Biochemist: What surface does this minibinder cover on its target, an ABM domain-containing protein from Actinomycetes?

The target sequence is: MHARSITFMGDPSRLAAGIDYVRDDVMPMLDAIEGCLGMSMLADPETGQVIVTSSWRSAEDLDASDRLLTGSRARAAEIMGAPPEAAVWEVAVMHRDHRAAAGSCCRVTWLRLNHTDVGRGVELYRTALLPAMAELPGFCSASLLVDRRAGRACSTTTYDSRAAMESSRDRSWAIRDAGVRESGVDVMDVAEFDLVLAHLHLPELV

The starting binder is: SRSLFRLLLSVATVLFYIFAPLREEGDSEENRRFEERLASRFFAEEEREEAFRLVREGDLEAFRAAFA

The two are predicted to dock like this:
């Protein structure tokens, strides 16, 4: 399973139009493309930062979709007022406790993998970090995306509400700190978002 | 295997550092419930008292040796 993320460092005043375009035009387009398993849209209404993520059955299906999405990506960039920044990922870990509902929120952590053993780091995430995160009140789902060639990863944790996400900050920081210390990876950034759109054939990418 | 043993040592180390802040921050009901749920995932009932004693004492190496 593979994912593509498109990031826009947009304008908060354009966000409503951007959400409408993705919901009304992009989501149906993705549904019609063979091998698309789902999509999500994250947005921070204070900064205008947007992340649109699609999931794919195979790397081949992901690659084949790129030319089909070039026009919609350019239109989304025009509406949001920012250039699209694309990234491609392997889905190393994906777990959903339950389906995300309205008002769900996400915390995203970007990681630099350095020259660490990525396979062992993924197993540490699966066997220790994920079970600990799953005990956080209001936990909904978690994913770990990896790009082995670029030496980067991205972890997303979804909560039932902004209140649940905010109350989990200290405990989730402790879990993250323990994991990054033991694996030798670096935290490059952490950001929090509203989950504004979710449409998943497989419900685990949030 | 050596691979599995190294993973178990890493899991034990992660758990030690997850529990350490909970013991230092005082005893809120929410922290106690989280600690209880997490401990039930990773420790048998008879292991929990010793696990928390070693965390409270700050003895990472004894914790790793006992629970890896």

Structural biologist: It covers a mostly helical patch, with alanines, leucines and an isoleucine in the middle and charged side chains around them. Every structure and outcome here is computed, with no affinity measurement behind it.

The binder has 68 residues, so any higher number belongs to the target. On binder helix 1, Val14 nestles among Leu124, Ala128, Ala178 and Glu182, while Ile18 meets Ile175. On helix 2, Phe34 lies against Glu135, Leu136 and Arg171, with salt bridges to Glu135 and Arg171 on either side.

Biochemist: How does Asn31→Trp + Arg41→Trp fare?

Structural biologist: It is predicted to be severely damaging. Binder Asn31 hydrogen-bonds to target Arg171, whereas Trp31 finds no lasting partner. Arg41 rests on Pro131 and forms a salt bridge with Glu135, whereas Trp41 leans on Thr127. Giving up these polar interactions probably costs more than the rings return, though neither mutation can be blamed alone.

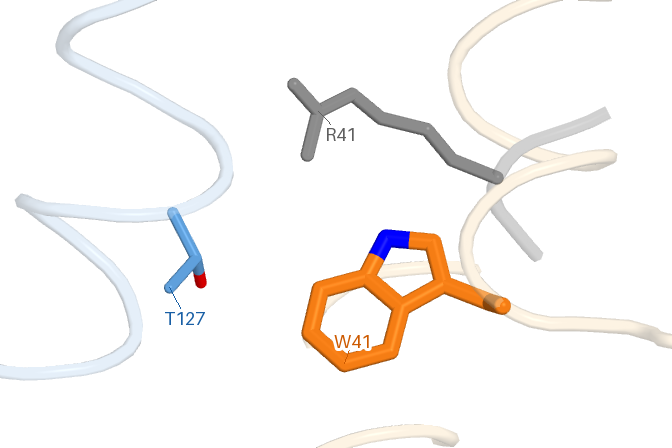
Arg41→Trp beside target Thr127, with the old binder laid onto the new pose; in close-ups the old side chain is gray, the new one orange and target residues blue. Only one of the repeated predictions is pictured each time, with dashes for its possible hydrogen bonds; the discussion ignores those that don't recur across predictions.

Biochemist: What about Phe34→Tyr + Phe42→Met?

Structural biologist: By the model, this mutant is far less likely to bind than the start. Phe34 normally contacts target Glu135, Leu136 and Arg171, and Phe42 covers Pro131, but the mutant cannot be placed reliably. A hydroxyl may be hard to accommodate at 34, or flexible methionine may replace a flat ring poorly.

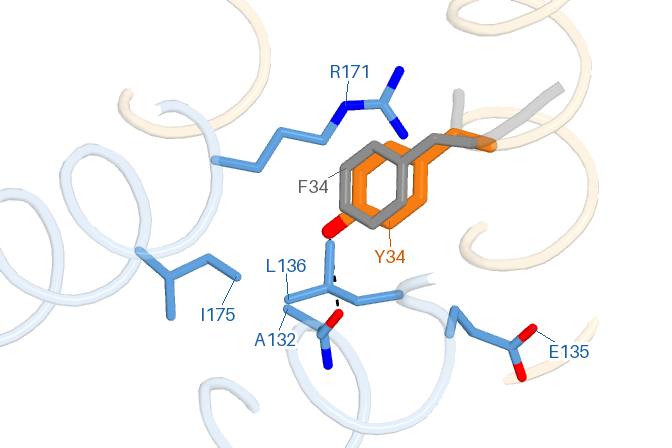
Phe34→Tyr with target Ala132, Glu135, Leu136, Arg171 and Ile175.

Biochemist: And Ser10→Ala + Leu38→Arg?

Structural biologist: That pair is predicted to be very damaging, and its position on the target is uncertain. Alanine lacks the hydroxyl that Ser10 offers target Glu182, while arginine puts a long, charged chain where Leu38 meets little Ala132. Either could be responsible.

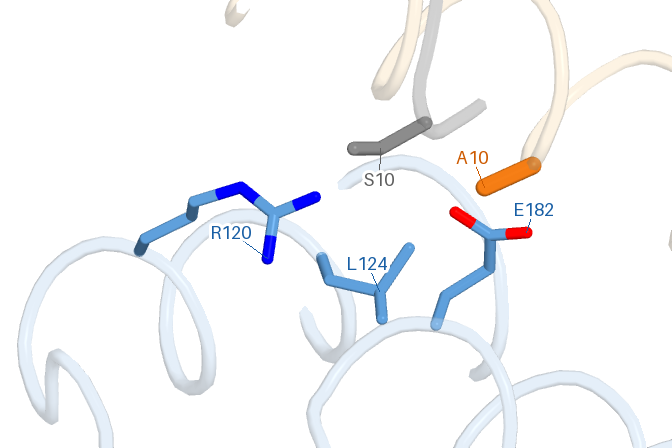
Ser10→Ala with target Arg120, Leu124 and Glu182.

Biochemist: What does Arg41→Lys do?

Structural biologist: It is predicted to be tolerated, without a gain, so the starting design remains the current lead. Lysine reproduces both the packing against target Pro131 and Glu135 and the salt bridge to Glu135. A positive charge on a long aliphatic stem seems sufficient here.

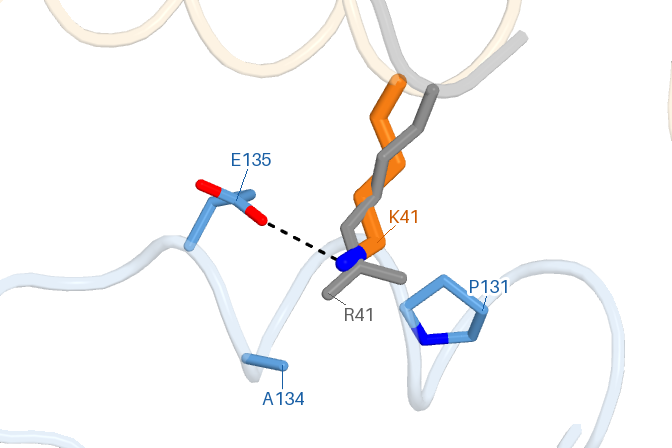
Arg41→Lys with target Pro131, Ala134 and Glu135.

Biochemist: How about Arg6→Gln + Ile18→Tyr?

Structural biologist: The model makes binding much less likely and gives no trustworthy arrangement of the complex. Glutamine removes a positive charge near target Arg120, and tyrosine brings a large, polar-tipped ring to where Ile18 fits against Ile175. Crowding at 18 is plausible, but losing Arg6 may contribute too.

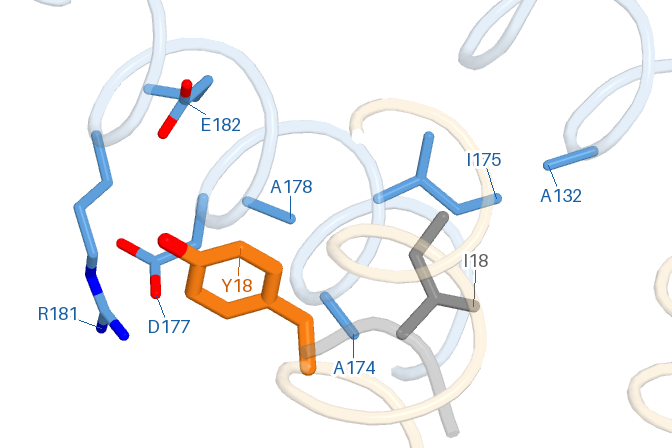
Ile18→Tyr, with the mutant laid onto the earlier design's pose, among target residues including Ala132, Ala174, Ile175 and Ala178.

Biochemist: And Ile18→Val by itself?

Structural biologist: It is predicted to be damaging. Valine still reaches target Ile175, and binder Val14 picks up Leu129, but Tyr17 loses its packing against Ala178, as does Arg41 against Glu135. Removing one carbon apparently changes how both helices settle, which suggests that size matters here as well as hydrophobicity.

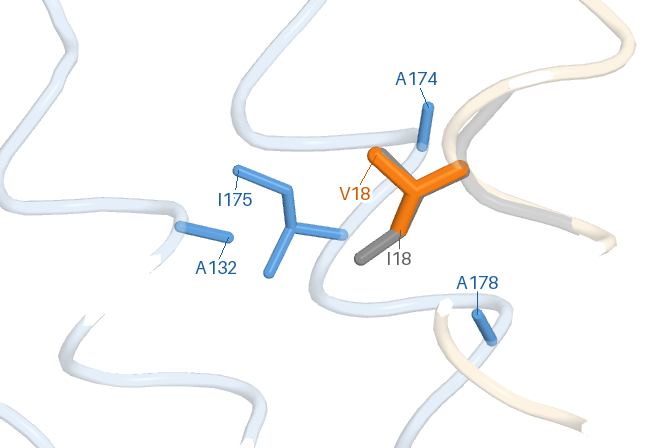
Ile18→Val with target Ala132, Ala174, Ile175 and Ala178.

Biochemist: What happens with Arg6→Asp + Val14→Asn?

Structural biologist: Binding becomes far less likely, by the model, and no dependable complex emerges. Aspartate should in principle complement target Arg120. Asparagine, however, puts an amide into Val14's largely nonpolar niche by Leu124, Ala128 and Ala178. Burying that polar group is a likely cost, although the pair does not isolate it.

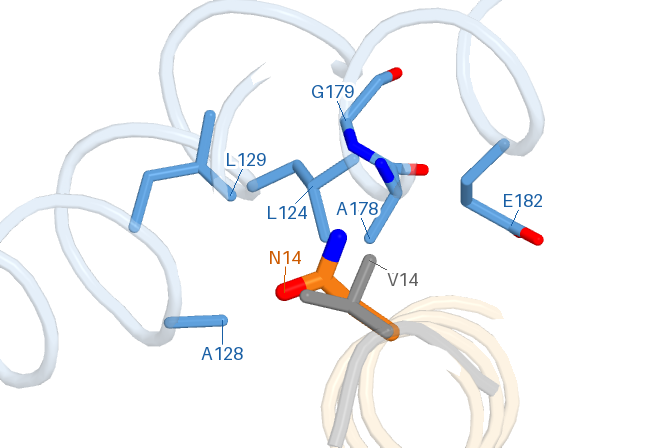
Val14→Asn with target Leu124, Ala128, Leu129, Ala178, Gly179 and Glu182.

Biochemist: What about Glu25→Gln?

Structural biologist: This mutation is predicted to be advantageous, and the mutant becomes the current lead. Glu25, on helix 1, has no stable target contact, and Gln25 only grazes Asp170. Elsewhere, binder Leu22 gains packing against Arg171 and Phe34 against Ile175, while Arg37 loses its hydrogen bond to the Glu135 backbone. Removing a negative charge near an aspartate may let this end of the helix sit closer.

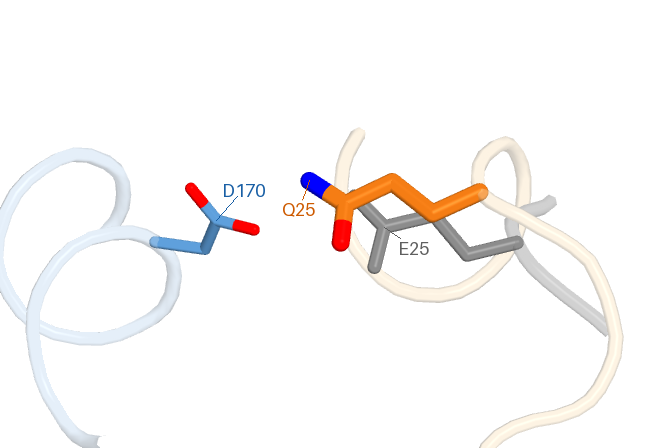
Glu25→Gln with target Asp170.

Biochemist: With Gln25 carried forward, how does Leu22→Val do?

Structural biologist: It is less likely to bind than the current lead, by the model. Leu22 reaches target Arg171 and Ala174, while the shorter valine holds neither. The binder also loses Glu30's salt bridge to Arg171, Phe34's contact with Ile175 and Tyr17's with Ala178. Leu7 regains Leu124 and Arg37 its backbone hydrogen bond, but leucine's reach appears to be worth more.

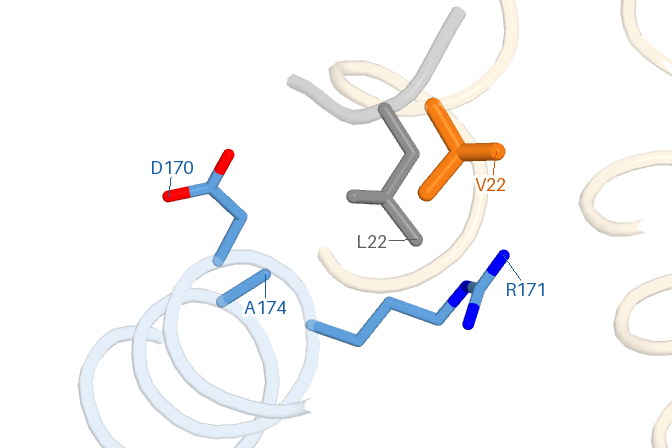
Leu22→Val with target Asp170, Arg171 and Ala174.

Biochemist: And Leu7→Phe + Phe42→Pro?

Structural biologist: Together they are predicted to be highly damaging, leaving the binding geometry unresolved. Phenylalanine adds bulk where Leu7 meets target Glu123. Proline takes away the ring that covers Pro131 and, lacking a backbone amide hydrogen, may disturb helix 2. Their effects cannot be separated.

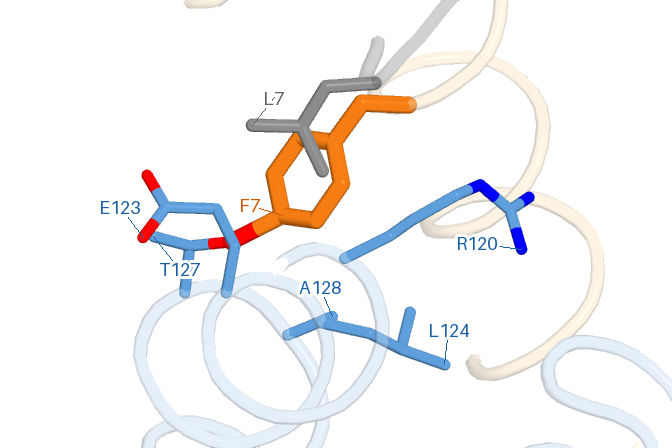
Leu7→Phe with target Arg120, Glu123, Leu124, Thr127 and Ala128.

Biochemist: What comes of Glu30→Gln + Leu38→Ile?

Structural biologist: The model finds this mutant much less likely to bind. Gln30 still touches target Arg171 but cannot form glutamate's salt bridge. Ile38 keeps Ala132 and adds Glu135, and Leu7 gains Leu124, while Phe34 loses Ile175. The missing charge pair is a reasonable suspect, though a beta-branched residue at 38 could also suit the helix less well.

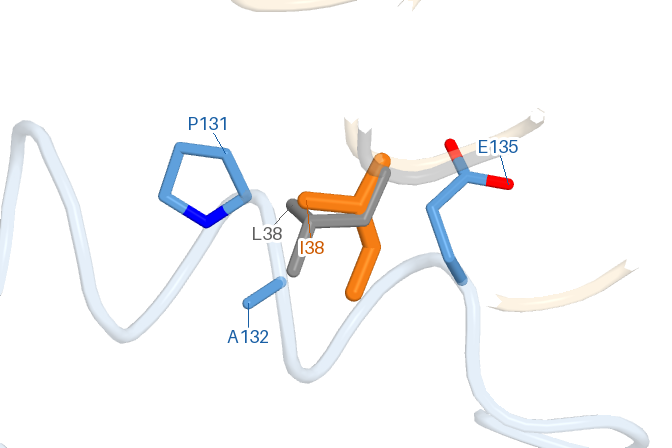
Leu38→Ile with target Pro131, Ala132 and Glu135.

Biochemist: And Glu30→Arg alone?

Structural biologist: The reversal is predicted to be strongly damaging. Arg30 lies against target Arg171 and makes a backbone hydrogen bond with it, but the salt bridge gives way to neighboring positive charges, and Phe34 again loses Ile175. Both replacements at 30 are consistent with a preference for negative charge.

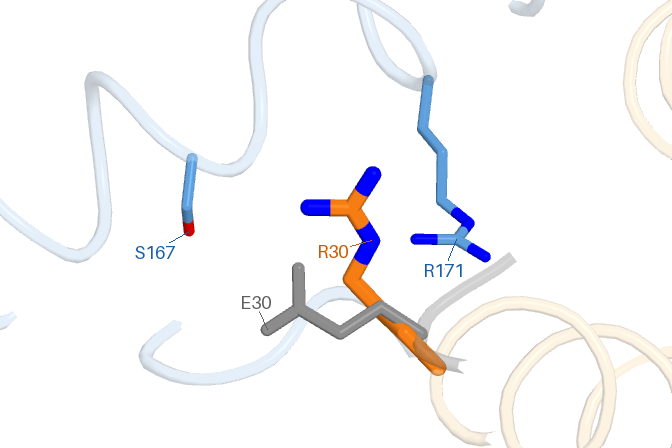
Glu30→Arg with target Ser167 and Arg171.

Biochemist: How does Phe34→Ile compare?

Structural biologist: By the model, it is less likely to bind. The phenyl ring spans target Glu135, Leu136, Arg171 and Ile175, of which isoleucine keeps only Arg171, adding Pro137. Binder Leu7, Leu38 and Phe42 gain contacts, while Tyr17 loses Ala178. Those gains seem a poor substitute for a broad ring bridging two stretches of the target.

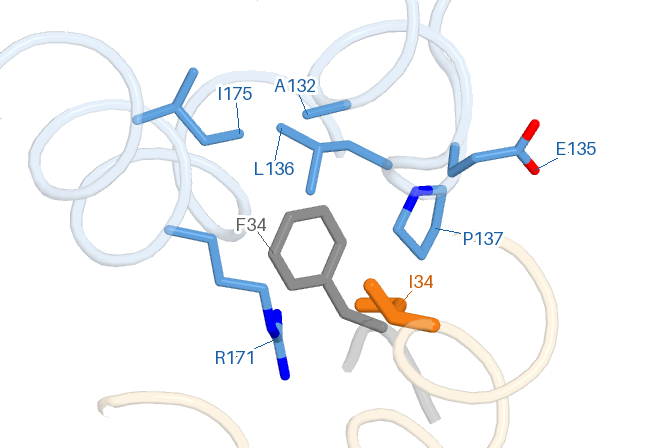
Phe34→Ile with target Ala132, Glu135, Leu136, Pro137, Arg171 and Ile175.

Biochemist: What does Arg6→Ala do?

Structural biologist: It is predicted to be damaging. Alanine removes the like charge beside target Arg120, which it scarcely reaches, and binder Arg37 recovers its hydrogen bond to the Glu135 backbone. Both changes look helpful, so the contacts do not explain this result.

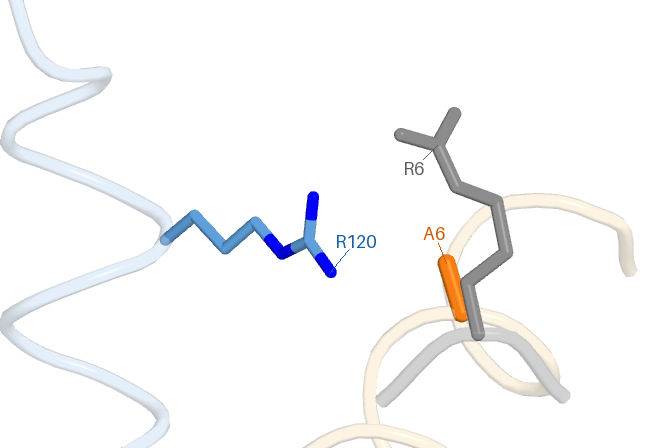
Arg6→Ala with target Arg120.

Biochemist: And Phe5→Gly?

Structural biologist: That change is predicted to be tolerated, and the current lead stays as it is. Neither residue at this helix 1 position makes a persistent target contact, which probably explains why removing a whole ring matters so little.

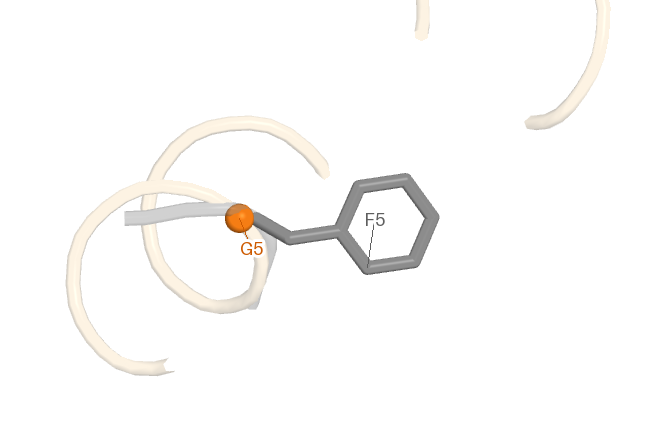
Phe5→Gly, with no target residue near enough to draw.

Biochemist: What happens with Tyr17→Gly + Pro21→Ala?

Structural biologist: The pair is predicted to be strongly advantageous, and both mutations join Gln25 in the current lead. Tyr17 lies against target Ala178 and Arg181, whereas Gly17 just brushes Ala178. Position 21 trades proline's contact with Trp173 for alanine's with Ala174. Binder Gln25 now packs against Asp170 and hydrogen-bonds to its backbone, and Leu38 gains Glu135. Shedding a bulky ring and a proline within helix 1 may let it seat more snugly, but neither mutation can take the credit alone.

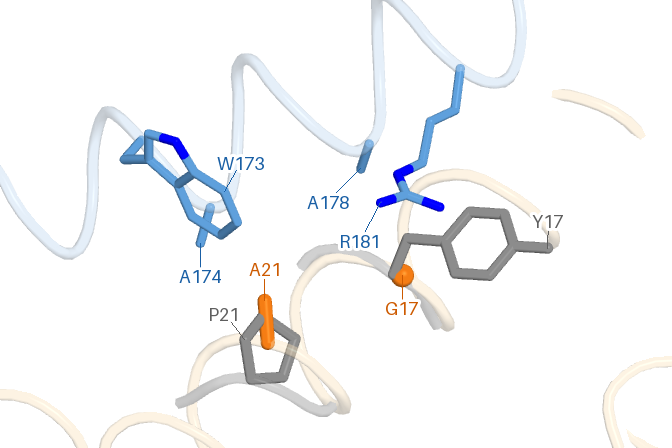
Tyr17→Gly + Pro21→Ala with target Trp173, Ala174, Ala178 and Arg181.

Biochemist: On that background, what about Leu7→Asn?

Structural biologist: It is about as likely to bind as the current lead, by the model, and is not kept. Leucine's packing against target Glu123 is replaced by a hydrogen bond to Thr127, which binder Val11 now touches as well. It looks like an even trade on a polar part of the site.

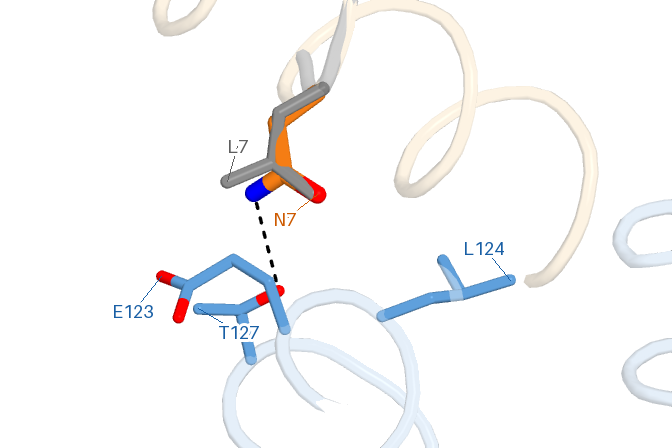
Leu7→Asn with target Glu123, Leu124 and Thr127.

Biochemist: Which design comes out best overall?

Structural biologist: The one carrying Tyr17→Gly + Pro21→Ala + Glu25→Gln. By the model, it is far more likely to bind than the start, and its interface is predicted with confidence.

Its sequence is: SRSLFRLLLSVATVLFGIFAALREQGDSEENRRFEERLASRFFAEEEREEAFRLVREGDLEAFRAAFA

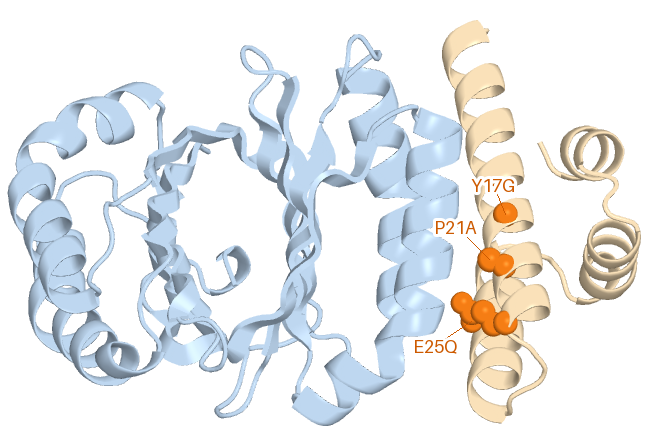
The whole final complex, with the target pale blue, the binder pale orange and the side chains that differ from the start as orange spheres.

Biochemist: So what does this target want from a binder?

Structural biologist: The predictions favor a closely fitted nonpolar center: Ile18 against target Ala174 and Ile175, Leu22 reaching Arg171 and Ala174, and Phe34 bridging from Glu135 and Leu136 to Arg171 and Ile175. A smaller hydrophobic residue does worse at each. Binder Val14, Leu38 and Phe42 extend that surface, and Ser10 and Asn31 hydrogen-bond to Glu182 and Arg171, though these positions are changed only in paired mutations.

Around the center, they favor a negative charge at binder position 30 for target Arg171, and positive charges facing Glu135, from Arg37 and either arginine or lysine at 41. On helix 1 they prefer neutral glutamine at 25, near Asp170, and the small pair of Gly17 and Ala21. Position 5 accepts glycine and position 7 asparagine, while Arg6 does better than alanine despite neighboring Arg120.

They argue against reversing the charge at 30 or trimming the side chains at 18, 22 and 34. More tentatively, they also disfavor polar or oversized groups in the nonpolar center and proline within either interface helix.